Interviewer: The target is an FBD domain-containing protein from Brassicaceae: MMRNFLSGIANVKDMTISSSTLEIIYDYSRCEPLPLFSNLSSLRVEFHDYSWEMLPMFLESCPNLKYLVVGSTRYLDRKRIDILSRPRCLLSSLKYVKIARPLKGEPKEMKLVSYLLENSKILKKLTLCFDGSMKKEESVTFRELLTIPRLSTSCQVVVL

The starting minibinder has 63 residues: DELERAERRLREIDERQNREAQAEVRRAAEAFLREGATSPRERRIVRRFLAAVPDLRLRRKPD

A model of the two together, with the target as the first chain:
């Protein structure tokens, strides 16, 4: 039986991880299946250099995740991930998401928002904030936000 | 005051738990390098992960 270098995470319930570390885990997942982090209930991801699209891969290993916080980051490069999975936690456990990074209304940002709203069945609250520099365009982005379908019909979208 | 002391104690407990969790994560990764890694690519990935362990914030499930 092959040992997994991530076995030390098995008993973790709360984790903060950077996007660069997530990339390392993603690279490994192409070599070996990731273990299940069944005890993980809260995850904060700090996206510093990479797109959010690696996040669904990691969430597949987090079946019981309840809270997700997406931290502030810069986009320096885009990995091509053409098929976004629907991790089990989006259907069965994920109830609270916060995107702590100020939104500028860019397509990649709104794609993340759309992904979460359209694929999270029991989401109770999605918390967002907008970059102060986009005050004049706030109404356009806000109208776009209101048009996004919500798989969880009771989901409250809170804008800070 | 008493509130500040309580908050300091909670931070100290949280920091200790994080260091203990990081140490466990590090030990598992090091054991993998010794016994489980089968390719140069896996070894490079695991070494990159070991360098990233200090950036993790971890809290283990009680008990």
């Amino acid at each position: 039986m092959m040992r997994n270098f991530l076995s030390g995470i098995a008993n973790v319930k709360d984790m903060t991880i950077s996007s660069s570390t997530l990339e390392i885990i993603y690279d490994y997942s192409r070599c070996e299946p990731l273990p299940l982090f069944s005890n993980l209930s809260s995850l904060r991801v700090e996206f510093h250099d990479y797109s959010w699209e690696m996040l669904p891969m990691f969430l597949e290993s987090c079946p019981n995740l309840k809270y997700l916080v997406v931290g502030s980051t810069r986009y320096l490069d885009r990995k091509r991930i053409d098929i976004l999975s629907r991790p089990r936690c989006l259907l069965s456990s994920l109830k609270y998401v916060k995107i702590a990074r100020p939104l500028k209304g860019e397509p990649k940002e709104m794609k993340l928002v759309s992904y979460l709203l359209e694929n999270s069945k029991i989401l109770k609250k999605l918390t967002l904030c907008f970059d102060g520099s986009m005050k004049k365009e706030e109404s356009v982005t806000f109208r776009e936000l209101l048009t996004i379908p919500r798989l969880s019909t009771s989901c409250q979208v809170v804008v800070l | 005051d008493e509130l500040e002391r309580a908050e300091r104690r909670l931070r100290e407990i949280d920091e200790r738990q994080n260091r203990e969790a990081q140490a466990e994560v590090r030990r598992a990764a090091e054991a993998f390098l010794r016994e489980g890694a089968t390719s140069p690519r896996e070894r490079r990935i695991v070494r990159r992960f070991l360098a990233a362990v200090p950036d993790l914030r971890l809290r283990r499930k009680p008990d």

Where do they meet?

Designer: Binder helices 2 and 3 cover a largely hydrophobic patch around target F5, I24 and Y28, while binder residues 57 to 59 form a strand that pairs with target K13, D14 and T16. Every structure and outcome here is predicted rather than measured.

Interviewer: What does A29L+R57I do?

Designer: Predicted affinity falls. In binder helix 2, L29 rests against target F5, which alanine only grazes, and I57 keeps the strand's contacts with target T16. These contacts don't explain the loss, and the starting design remains our baseline.

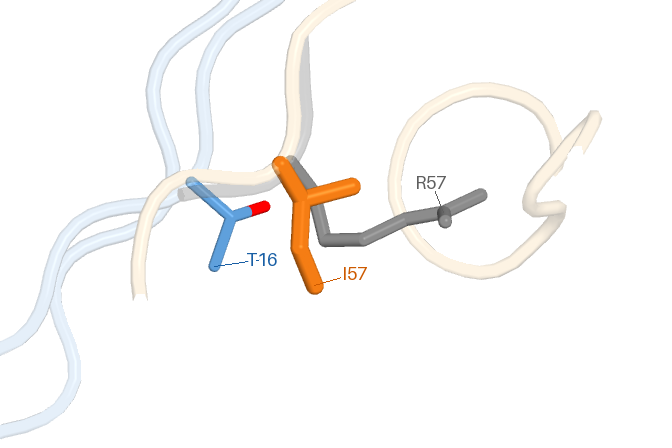
R57I beside target T16, with the old side chain gray, the new one orange and target residues blue. Dashes in these pictures mark polar contacts in a single prediction; the text goes by what most predictions agree on, which may be fewer bonds.

Interviewer: And E42I, in helix 3?

Designer: It is predicted to stabilize the complex. Binder E42 sits near target E32, another negative charge, whereas isoleucine nestles against target Y28 and C31. Relief of repulsion is a likely reason. This mutant becomes the baseline.

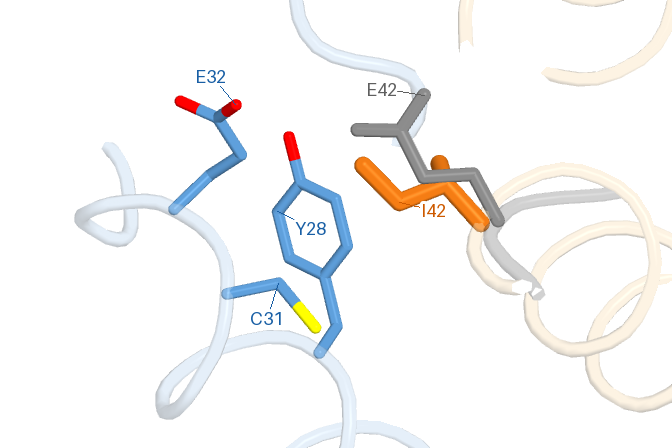
E42I with target Y28, C31 and E32.

Interviewer: How about A37D+F49E?

Designer: That is predicted to be severely damaging, and the mutant cannot be placed reliably on the target. Binder A37, in a loop, has no steady partner, but F49 in helix 3 lies against target F5, L6 and T21. A charge probably suits that greasy patch poorly, though the swaps aren't separated.

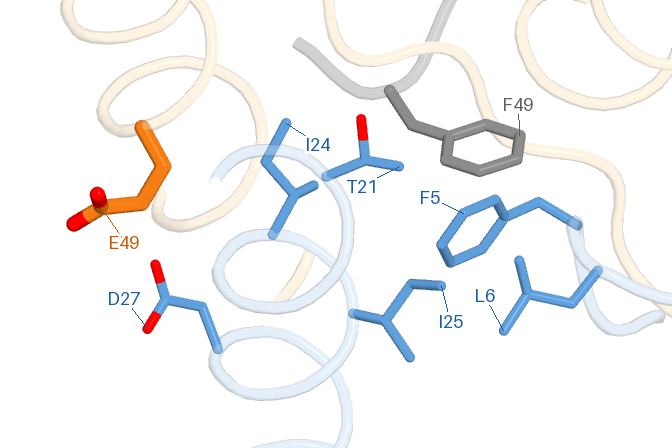
F49E laid onto the baseline's pose, near target F5, L6 and T21.

Interviewer: What of F49L+R57H?

Designer: The pair is predicted to destabilize the complex. Binder L49 still reaches target F5 but trades L6 and T21 for I24. Binder H57 keeps its backbone hydrogen bond to target T16 without the packing. Either change could be responsible.

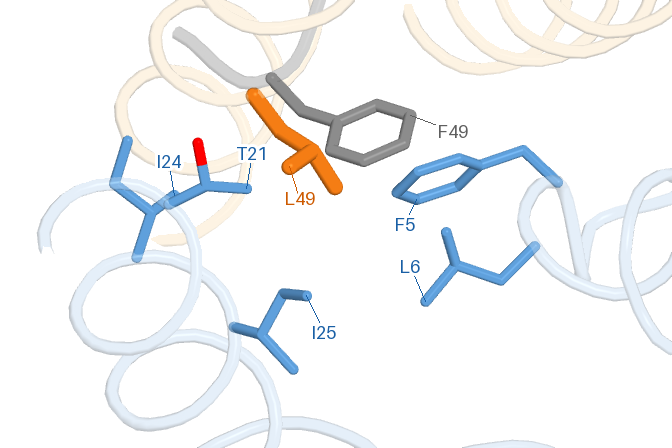
F49L among target F5, L6, T21 and I24.

Interviewer: And A37G alone?

Designer: It is predicted to be tolerated. Neither residue steadily touches the target from this loop, which fits the lack of change. The baseline keeps alanine.

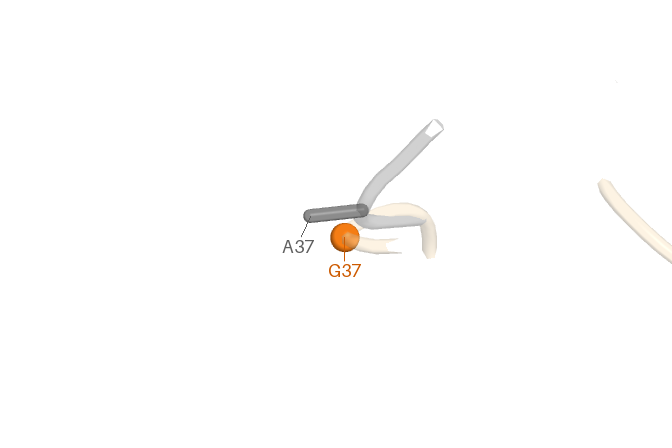
A37G, with no target residue close enough to draw.

Interviewer: What happens with K61Y?

Designer: Predicted affinity falls. Just past the binder's strand, K61 hydrogen-bonds to target N39 and, backbone to backbone, to target N11. Tyrosine gives up both and leans on target K13, apparently a poor exchange.

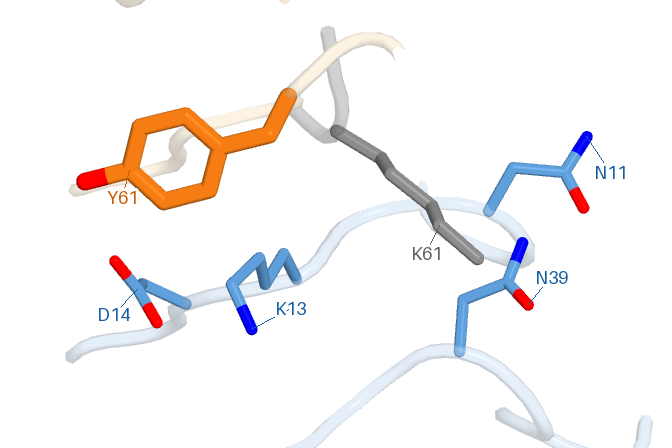
K61Y with target N11, K13 and N39.

Interviewer: How does A29N+D55E fare?

Designer: It is predicted to be damaging. Binder N29 gains a hydrogen bond to the backbone of target F5, and binder E55, ending helix 3, gains one to target S18. However, binder A52, L56 and R60 lose their packing, so the new polar contacts may come at the expense of fit.

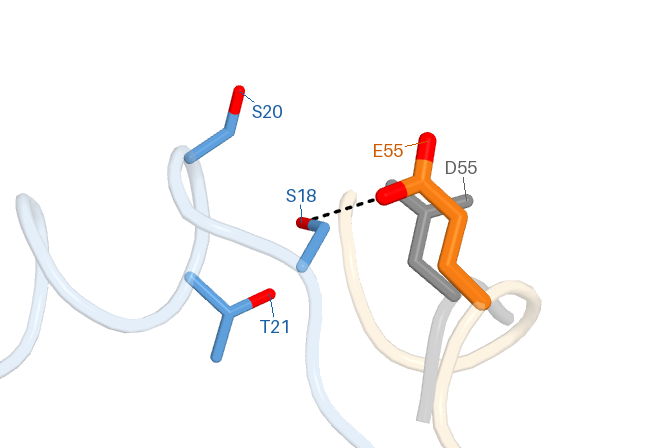
D55E near target S18, S20 and T21.

Interviewer: And I42L+R59Q?

Designer: Predicted affinity holds about level, so the baseline stands. Leucine covers target Y28 and C31 much as isoleucine does. Glutamine preserves the backbone bonds to target K13 and D14, suggesting that this pairing doesn't require arginine.

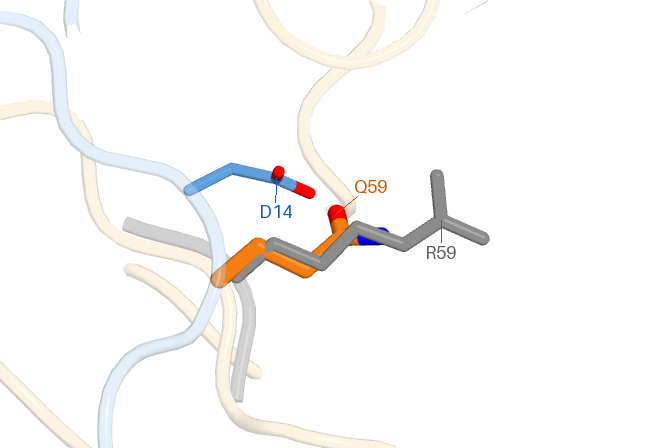
R59Q beside target D14.

Interviewer: What about R57N+R59F?

Designer: Predicted affinity falls sharply. The strand's backbone bonds survive, but binder N57 no longer packs against target T16, and binder F49, A52 and L56 lose contacts with target T21 or I17. That whole stretch may sit less snugly, though neither swap can be singled out.

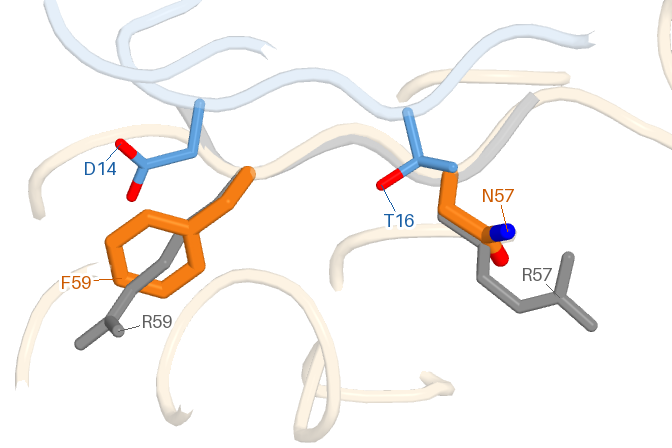
R57N+R59F with target D14 and T16.

Interviewer: And I45V, in helix 3?

Designer: This swap is predicted to destabilize the complex. Isoleucine spans target D27 and Y28, while valine touches target I24 and Y28. The shorter side chain probably covers that helix less well.

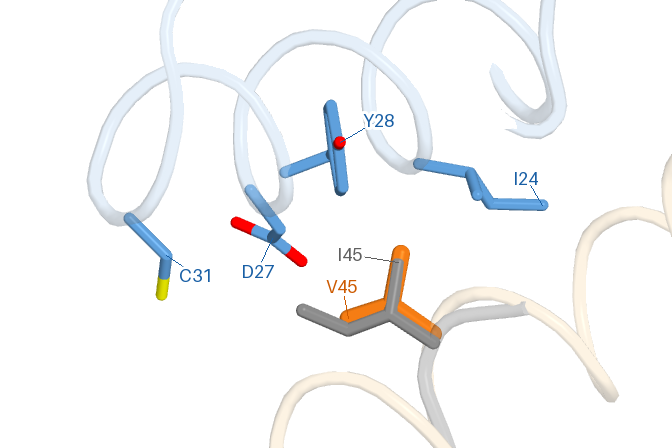
I45V facing target I24, D27 and Y28.

Interviewer: What does A29L+R57I do now that the baseline carries I42?

Designer: Again it is predicted to be damaging. As before, binder L29 meets target F5 and binder I57 holds target T16. In both backgrounds binder F32 loses target N4, but that also happens with the tolerated I42L+R59Q, so the cause remains unclear.

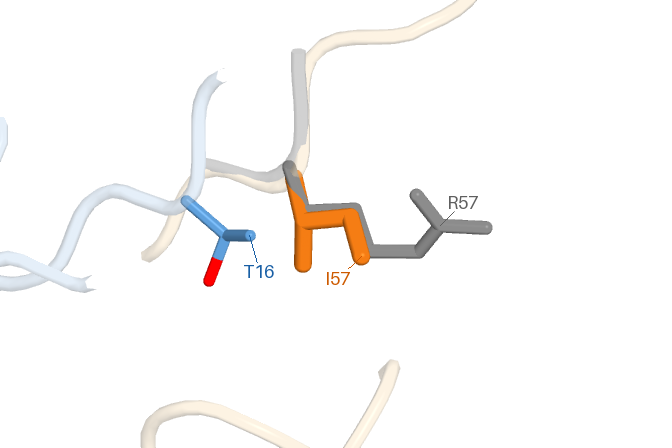
R57I next to target T16.

Interviewer: How about I42G+L58A?

Designer: The pair is predicted to be tolerated, and isn't carried forward. Glycine loses target Y28 and C31, while alanine, on the binder's strand, keeps target V12 but not M15. This suggests that shedding the acid at binder position 42 matters more than packing, although new contacts between binder helix 1 and target Y96 may compensate.

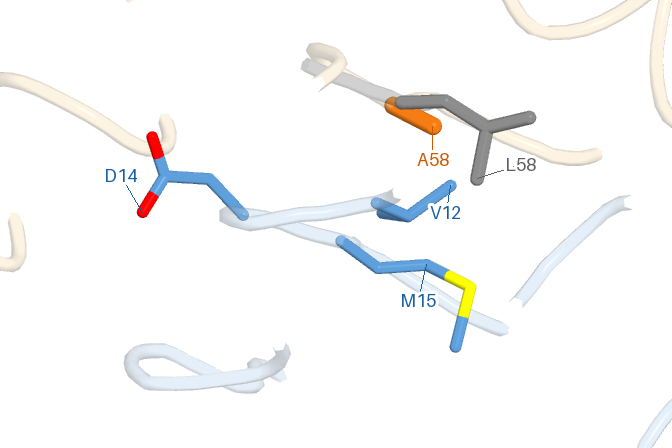
L58A with target V12, D14 and M15.

Interviewer: And A37T+F49V?

Designer: Predicted affinity falls. Binder T37 finds no steady partner, and V49, like leucine there, touches target F5 and I24 but misses L6 and T21. Losing the aromatic ring's reach is the likelier cause, though this mutant doesn't isolate it.

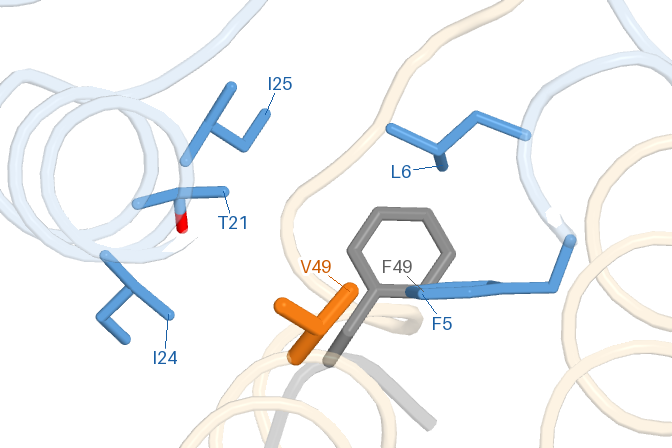
F49V among target F5, L6, T21 and I24.

Interviewer: What does K61R do?

Designer: It is predicted to be damaging. Arginine keeps the charge and a hydrogen bond to target N39, but loses the backbone bond to target N11. Tyrosine loses that too, so lysine may suit the geometry of this binder loop better.

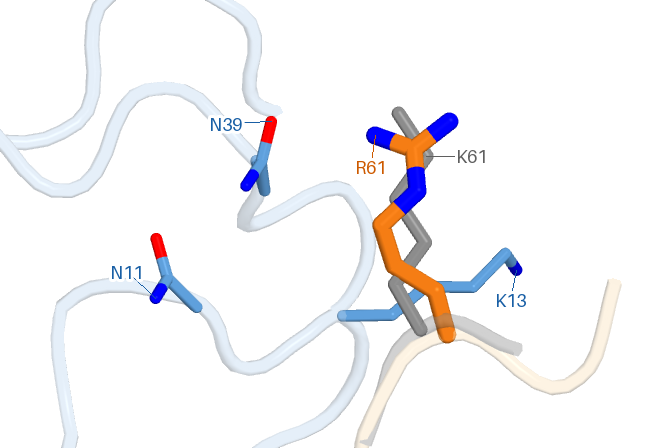
K61R near target N11, K13 and N39.

Interviewer: And I45L+R48S?

Designer: It is predicted to be advantageous, and becomes the baseline. Binder L45 adds target I24 to D27 and Y28. A helical turn along, binder S48 still touches target I24 but gives up arginine's salt bridge to target D27. Binder helix 1 also gains contacts with target Y67 and Y96. Leucine's shape may fit better, but the credit belongs to the pair.

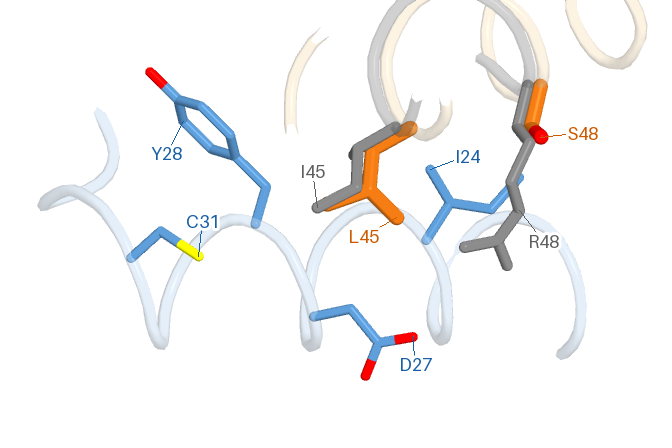
I45L+R48S facing target I24, D27 and Y28.

Interviewer: What about E2D?

Designer: Predicted affinity falls. In binder helix 1, E2 hydrogen-bonds to and lies against target Y67 and Y96. Aspartate, one carbon shorter, makes no steady contact, and binder L3, A6 and E7 lose packing too. Reach seems to matter, since the charge is unchanged.

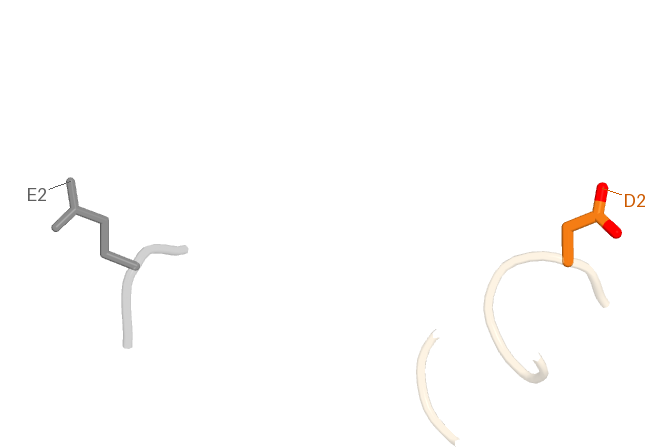
E2D, with the old binder laid onto the new pose and no target residue close enough to draw.

Interviewer: Which design comes out best overall?

Designer: The one carrying E42I+I45L+R48S, with a confidently modelled interface and predicted affinity far above the start: DELERAERRLREIDERQNREAQAEVRRAAEAFLREGATSPRIRRLVRSFLAAVPDLRLRRKPD

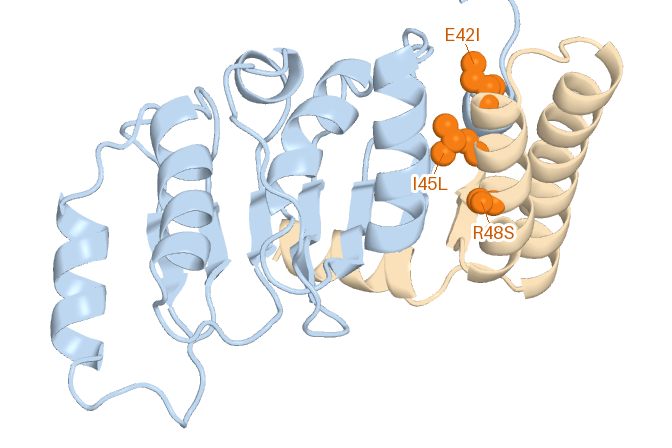
The final complex, with the target pale blue, the binder pale orange and the side chains of E42I+I45L+R48S as orange spheres.

Interviewer: So what does this target want from a binder?

Designer: The predictions favor a hydrophobic face on binder helix 3: phenylalanine at 49 against target F5, L6 and T21, leucine at 45 paired with serine at 48, and an uncharged residue at 42. They also favor a binder strand paired along target K13 to T16, with R57 retained and K61 just beyond it, and a glutamate at binder position 2 reaching target Y67 and Y96.

On the binder, they argue against an acid at 42, shorter side chains at 2 or 45, and tyrosine or arginine at 61. Every mutant replacing binder A29, F49 or R57 also lowers predicted affinity, though always alongside another swap.